# Reshaping a helical minibinder against a DUF493 protein

The starting design is a 91-residue minibinder that lays its first two helices, and the loop between them, across the β-strands of its target, a DUF493 domain-containing protein from Gammaproteobacteria.

Target sequence: MCAQEKPIIKFPCDYPIKVIGDATPEFSEHVESVMNRQVGVRKYRKLSEKLSKNNTWVASTFIIKATSEEQVMTLSNCLKDDKCVKMVI

Starting design: GVSALRRLVDMFEDMYELLVDDEVESEILIERVYYTVMRMYEEIARAVERELARSRSSAERIALRAMKERLDKLIERVEEWYEERRRRLQQ

On helix 1, Met11, Met15, Leu18 and Leu19 cover a surface that includes target Ile20, Trp57 and Met87, while binder Asp21 pairs with target Lys50. On helix 2, Leu29 rests on target Pro16, and binder Arg32 hydrogen-bonds to target Tyr15 and the Pro16 backbone.

All structures and binding effects here are computed, and none has been measured. Each variant makes substitutions in the baseline, the best binder so far, and is compared with it.

## Met11→Phe and Arg39→Gln

What does an aromatic ring on helix 1 do, with one less charge on helix 2?

Prediction: The pair is tolerated, and the baseline stays. Phe11 lies against target Trp57 as methionine does and also reaches target Lys86, suggesting that either hydrophobic side chain serves. Position 39 has no lasting contact before or after.

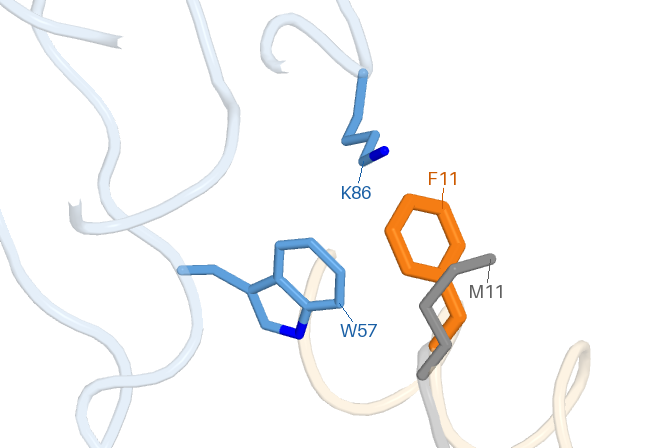
Met11→Phe, with the old side chain in gray, the new one in orange, and target Trp57 and Lys86 in blue. Dashes in these pictures mark polar contacts in a single prediction; only those that persist from model to model count as bonds in the text.

## Met11→Phe and Leu29→Phe

What if both contacting helices receive a phenylalanine?

Prediction: The effect on binding is predicted to be neutral. Phe29 keeps leucine's contact with target Pro16 and adds target Lys18 and Ile89, so a ring appears to fit. Binder Asp21 loses its salt bridge at no evident net cost.

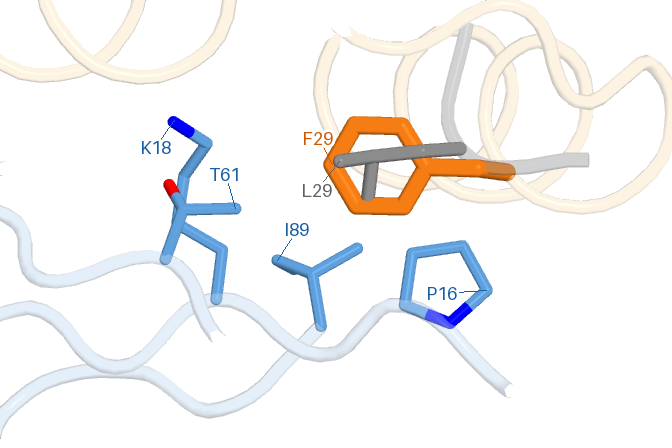
Leu29→Phe beside target Pro16, Lys18, Thr61 and Ile89.

## Asp21→Lys, Leu29→Glu and Met40→Phe

How do a reversed charge, a new acid and a ring fare together?

Prediction: They are severely damaging. Lys21 trades the salt bridge with target Lys50 for a hydrogen bond to the target Leu51 backbone. Glu29 still meets target Pro16, and Phe40 still meets target Met87. A carboxylate against nonpolar proline and a lysine near another lysine are both plausible costs, though neither is isolated.

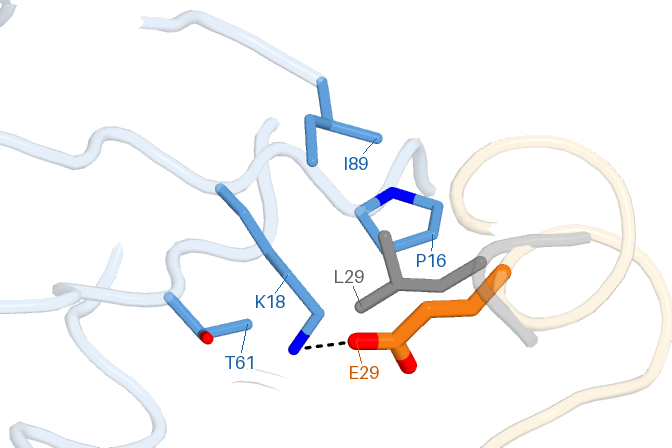
Leu29→Glu with target Pro16, Lys18, Thr61 and Ile89.

## Val24→Gly, Arg32→Tyr and Thr36→Ile

What follows from a more flexible loop and a less polar helix 2?

Prediction: This combination is predicted to be highly damaging. Gly24 gives up valine's contact with target Leu47, while Ile36 stays on target Ile89. Tyr32 turns toward target Lys6, Pro7 and Ile9, abandoning arginine's hydrogen bonds to target Tyr15 and Pro16. Those bonds may help position the helix.

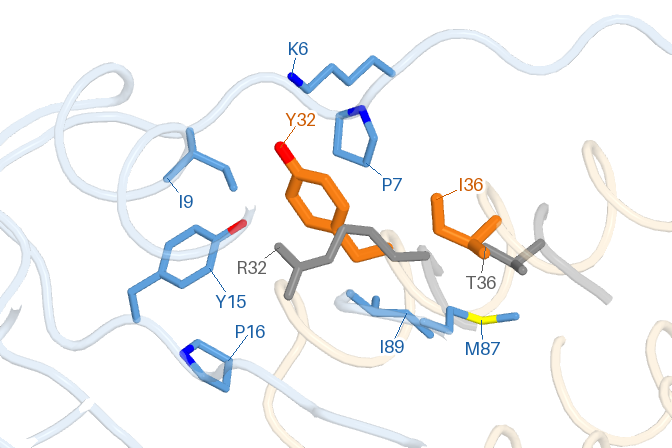
Arg32→Tyr and Thr36→Ile among target Lys6, Pro7, Ile9, Tyr15, Pro16, Met87 and Ile89.

## Leu18→Tyr and Arg32→Lys

Can tyrosine stand in for leucine, and lysine for arginine?

Prediction: The exchange is damaging. Leu18 nestles among target Lys50, Leu51, Ser52, Trp57, Val58 and Ala59, whereas Tyr18 retains only Ser52 and loses a backbone hydrogen bond to target Lys18. Lys32 preserves arginine's contacts, so the likelier cause is a ring too bulky for leucine's site.

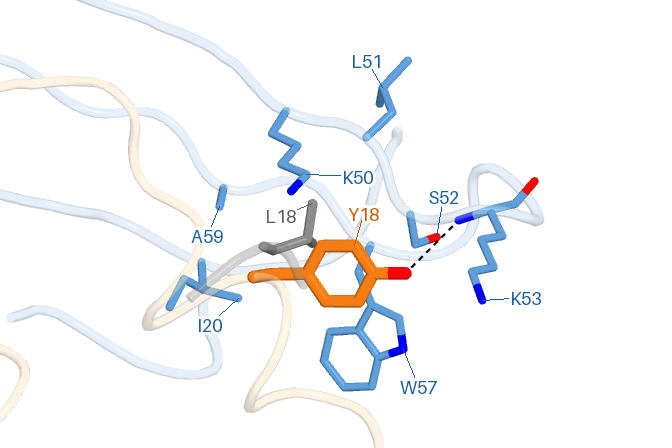
Leu18→Tyr near target Ile20, Lys50, Ser52, Trp57 and Ala59.

## Glu17→Gln, Val24→Leu and Met40→Ile

Do three fairly conservative substitutions add up to anything?

Prediction: They are tolerated, without a gain. Gln17, like glutamate, only grazes target Lys53, and Ile40 takes over methionine's contact with target Met87. Leu24 leaves target Leu47, a loss perhaps offset by a new salt bridge from binder Glu23 to target Lys50.

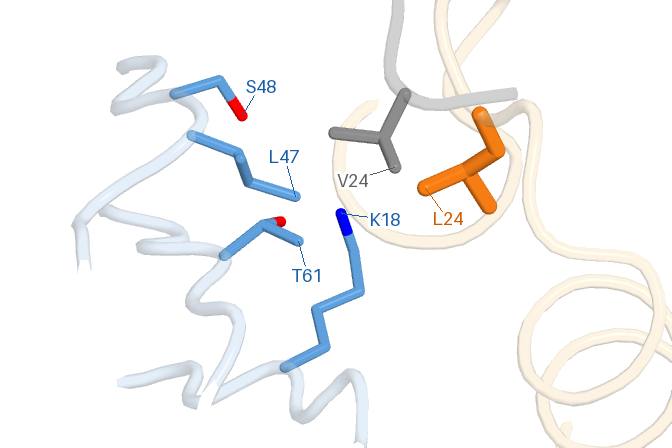
Val24→Leu with target Lys18, Leu47, Ser48 and Thr61.

## Met15→Lys and Ser26→Met

What happens when helix 1 loses a methionine and the loop gains one?

Prediction: Modelled binding is essentially unchanged. Met15 covers target Ile20, Trp57 and Met87, but Lys15 merely brushes the last. The loop may compensate: Met26 adds target Ile63 to serine's contact with target Pro16, and binder Asp22 gains hydrogen bonds to target Ser48 and Thr61.

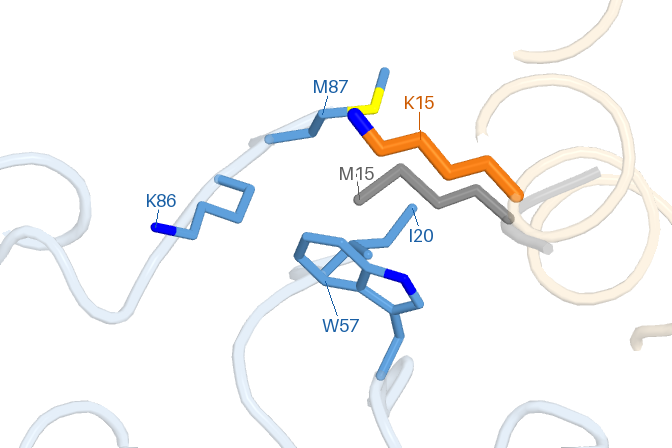
Met15→Lys beside target Ile20, Trp57, Lys86 and Met87.

## Asp21→Ala, Val24→Ile and Thr36→Ser

How does the binder respond to two smaller side chains and one larger?

Prediction: The set is predicted to be damaging. Ala21 cannot form aspartate's salt bridge with target Lys50, and binder Leu18 loses its backbone hydrogen bond to target Lys18. Ile24 and Ser36 keep their target partners, Leu47 and Ile89. Since the bridge also disappears in a tolerated variant, the cause is unclear.

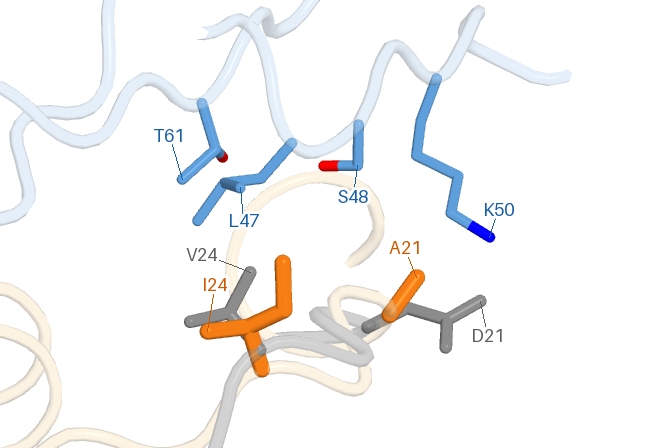
Val24→Ile and Asp21→Ala with target Leu47, Ser48, Lys50 and Thr61.

## Met38→Ser and Lys73→Arg

Does a serine on helix 2 with an arginine on helix 3 matter?

Prediction: The result is neutral. Neither position holds a lasting contact with the target, before or after, which probably explains why so little changes.

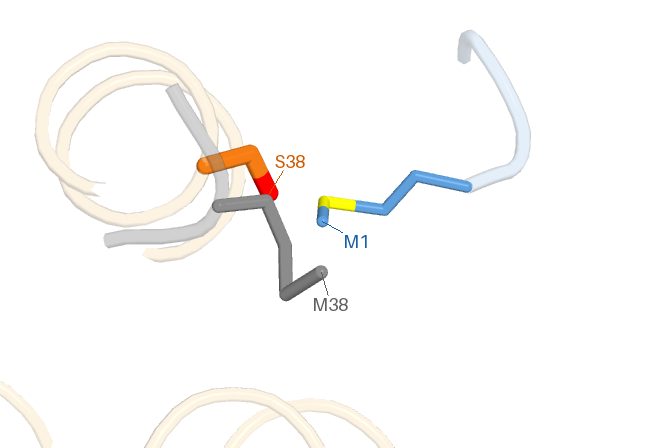
Met38→Ser shown with target Met1.

## Val24→Ile and Val48→Leu

What comes of enlarging two valines by one carbon each?

Prediction: The added bulk is tolerated, and the starting design remains the baseline. Ile24 slips off target Leu47 and only skims target Lys18, hinting that this loop contact is dispensable. Binder position 48 stays out of the interface.

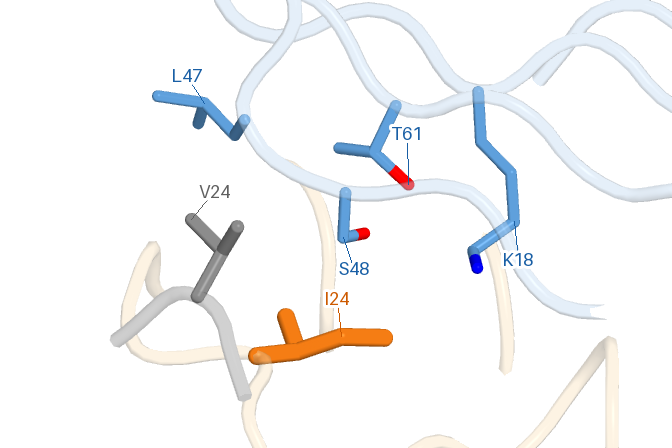
Val24→Ile near target Lys18, Leu47, Ser48 and Thr61.

## Glu17→Asp, Asp21→Tyr and Arg32→Tyr

Where do a shorter acid and two tyrosines lead?

Prediction: Together they are damaging. Asp17 turns a glancing contact with target Lys53 into a salt bridge, while Tyr21 leans on target Lys50 in place of pairing charges. Tyr32 again loses arginine's hydrogen bonds and moves toward target Lys6, Pro7 and Ile9. That repetition makes it the leading suspect.

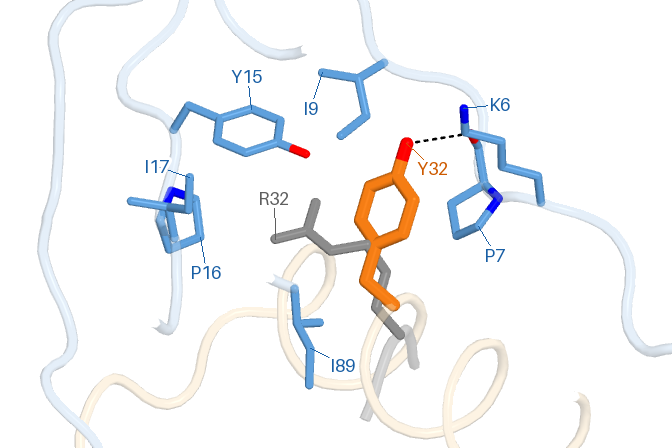
Arg32→Tyr among target Lys6, Pro7, Ile9, Tyr15, Pro16 and Ile89.

## Leu19→Ala and Ile28→Ser

What is the effect of trimming two hydrophobic side chains?

Prediction: Trimming is predicted to be advantageous, and this variant becomes the baseline. Ala19 gives up leucine's packing against target Ile20 and Met87, but its backbone hydrogen-bonds to target Lys18. Ser28 withdraws from target Pro16. Binder Asp21 also gains a backbone bond to target Lys18, and binder Leu18 reaches target Ile20. Less bulk may let the binder settle more comfortably, though either substitution could be responsible.

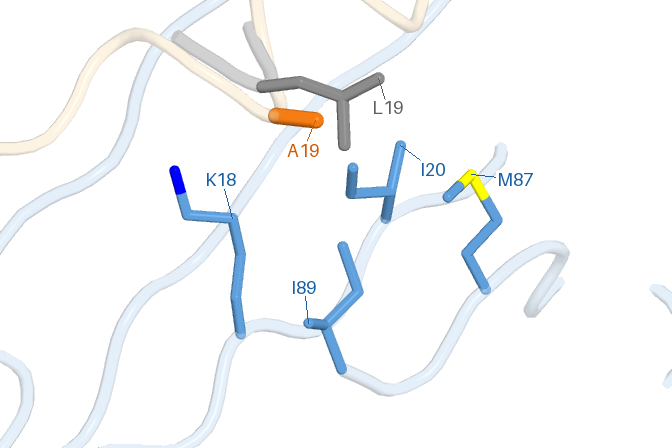
Leu19→Ala with target Lys18, Ile20, Met87 and Ile89.

## Met11→Tyr, Asp21→Ser and Val24→Ile

How does this baseline take a tyrosine, a serine and an isoleucine?

Prediction: The trio is advantageous, and all three are carried forward. Tyr11 keeps methionine's contact with target Trp57, and Ile24 meets target Leu47, where the baseline's valine meets target Pro16. Ser21 touches target Lys50 without the salt bridge, while binder Asp22 forms one with target Lys18. The rearranged loop may account for the gain.

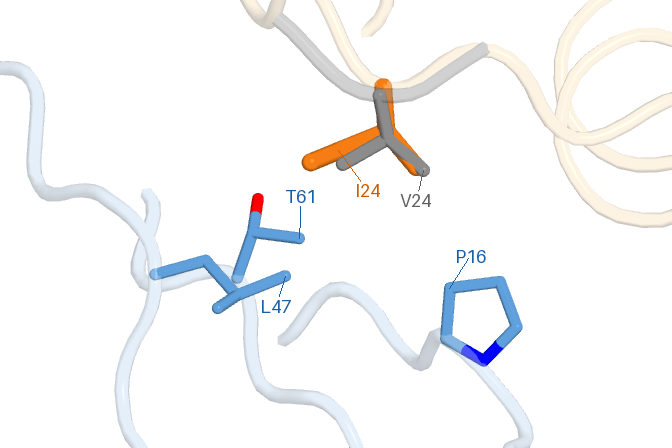
Val24→Ile beside target Pro16, Leu47 and Thr61.

## Ser21→Ala, Asp22→Leu and Tyr35→Asp

What if the start of the loop turns nonpolar and helix 2 gains an acid?

Prediction: The outcome is strongly damaging. Leu22 exchanges the salt bridge with target Lys18 for contact with target Ile20, and the whole binder shifts. Ala21 nearly lets go of target Lys50, and Asp35 loses tyrosine's faint touch on target Gln4. The missing charge pair may be what holds the loop in place.

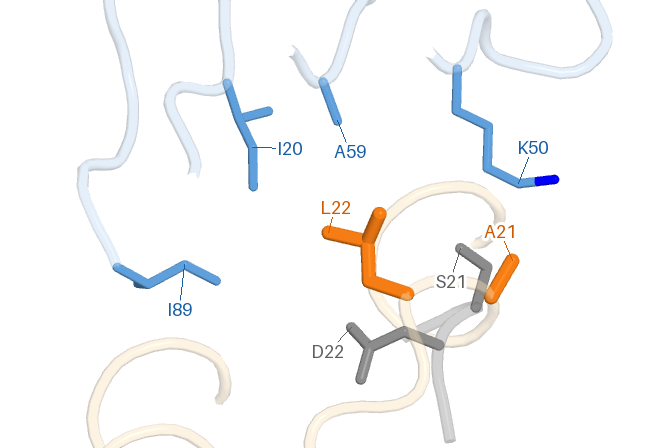
Asp22→Leu and Ser21→Ala, with the old binder overlaid on the new pose, near target Ile20, Lys50, Ala59 and Ile89.

## Asp22→Ser, Ile24→Leu and Leu29→Gln

Can two neutral polar residues and a loop leucine serve here?

Prediction: They are predicted to be very damaging. Ser22 scarcely reaches target Lys18, so the salt bridge goes again. Leu24 retains target Leu47 and adds target Pro16. Gln29 stays on that proline but, like the earlier glutamate, offers a polar group to a nonpolar ring. Both polar substitutions could contribute.

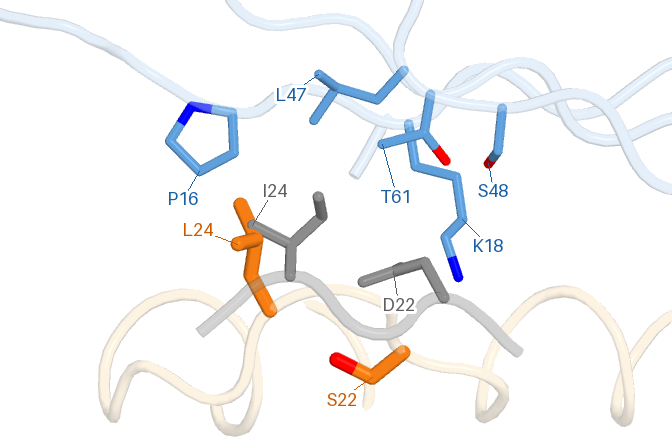
Ile24→Leu and Asp22→Ser with target Pro16, Lys18, Leu47, Ser48 and Thr61.

## Ala19→Lys and Glu31→Gln

What does a more positive binding face do?

Prediction: This pair is heavily damaging. Ala19 sits lightly by target Lys18, Ile20 and Ile89, whereas Lys19 presses onto target Met87 and Ile89, and binder Met15 loses target Met87. A long, charged side chain probably suits this hydrophobic patch poorly. Gln31 also loosens glutamate's contact with target Pro7.

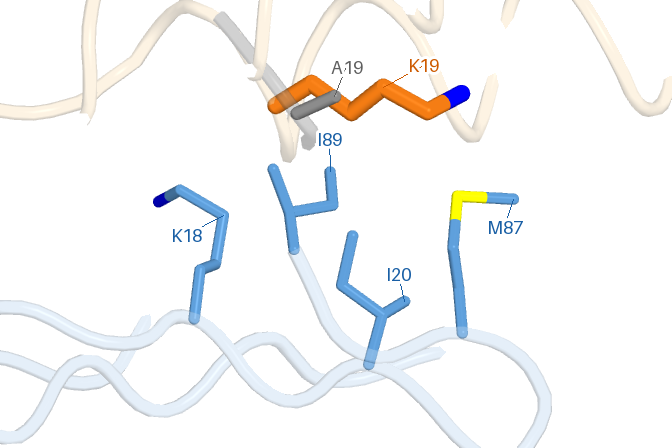
Ala19→Lys among target Lys18, Ile20, Met87 and Ile89.

## Leu5→Met, Ser21→Trp and Thr36→Ser

How does a large ring at the end of helix 1 fare alongside two milder changes?

Prediction: The combination is advantageous and becomes the baseline. Trp21 spans target Ser48 and Lys50, where serine touches only the lysine. Met5, like leucine, makes no lasting contact, and Ser36 keeps target Ile89 but loses target Met87. A broad indole against the strand is the likeliest benefit, though it is not tested alone.

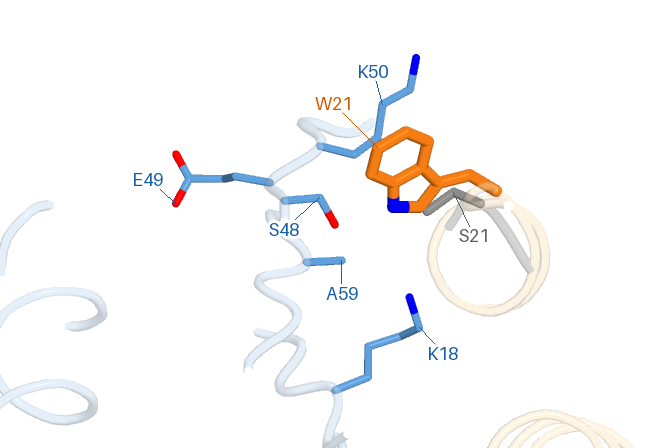
Ser21→Trp beside target Lys18, Ser48, Glu49, Lys50 and Ala59.

## The resulting design

That last variant is the best overall, and is predicted to be far better than the starting design. It carries Leu5→Met, Met11→Tyr, Leu19→Ala, Asp21→Trp (by way of serine), Val24→Ile, Ile28→Ser and Thr36→Ser.

Final design: GVSAMRRLVDYFEDMYELAVWDEIESESLIERVYYSVMRMYEEIARAVERELARSRSSAERIALRAMKERLDKLIERVEEWYEERRRRLQQ

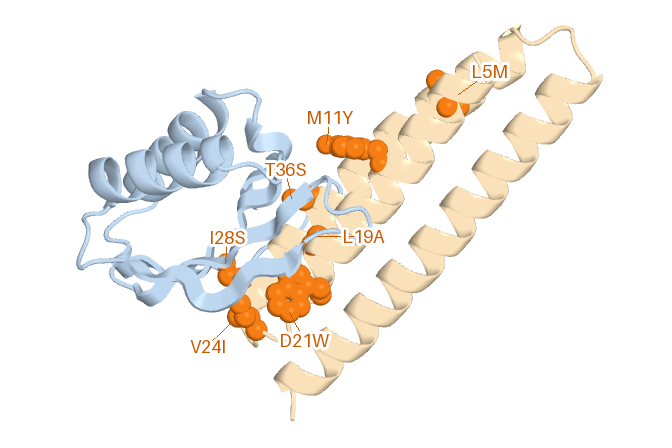
The final complex, with the target in pale blue, the binder in pale orange, and side chains that differ from the start as orange spheres.

## What this target wants

On helix 1, the predictions favor leucine at position 18, tucked among target Ile20, Lys50, Trp57 and Ala59, with a small residue at 19. Methionine or an aromatic ring suits position 11 against target Trp57. Position 21 need not be acidic, and the best design places tryptophan there, over target Ser48 and Lys50.

In the loop, they favor aspartate at 22 to pair with target Lys18. On helix 2, they favor a hydrophobic residue at 29 on target Pro16, another at 40 on target Met87, and arginine at 32 for hydrogen bonds to target Tyr15 and the nearby backbone.

The choices to avoid are tyrosine at binder positions 18 or 32, lysine at 19, a polar residue at 29, and removal of the acid at 22. Each appears only alongside other substitutions, so these warnings are inferences from the predicted contacts and outcomes.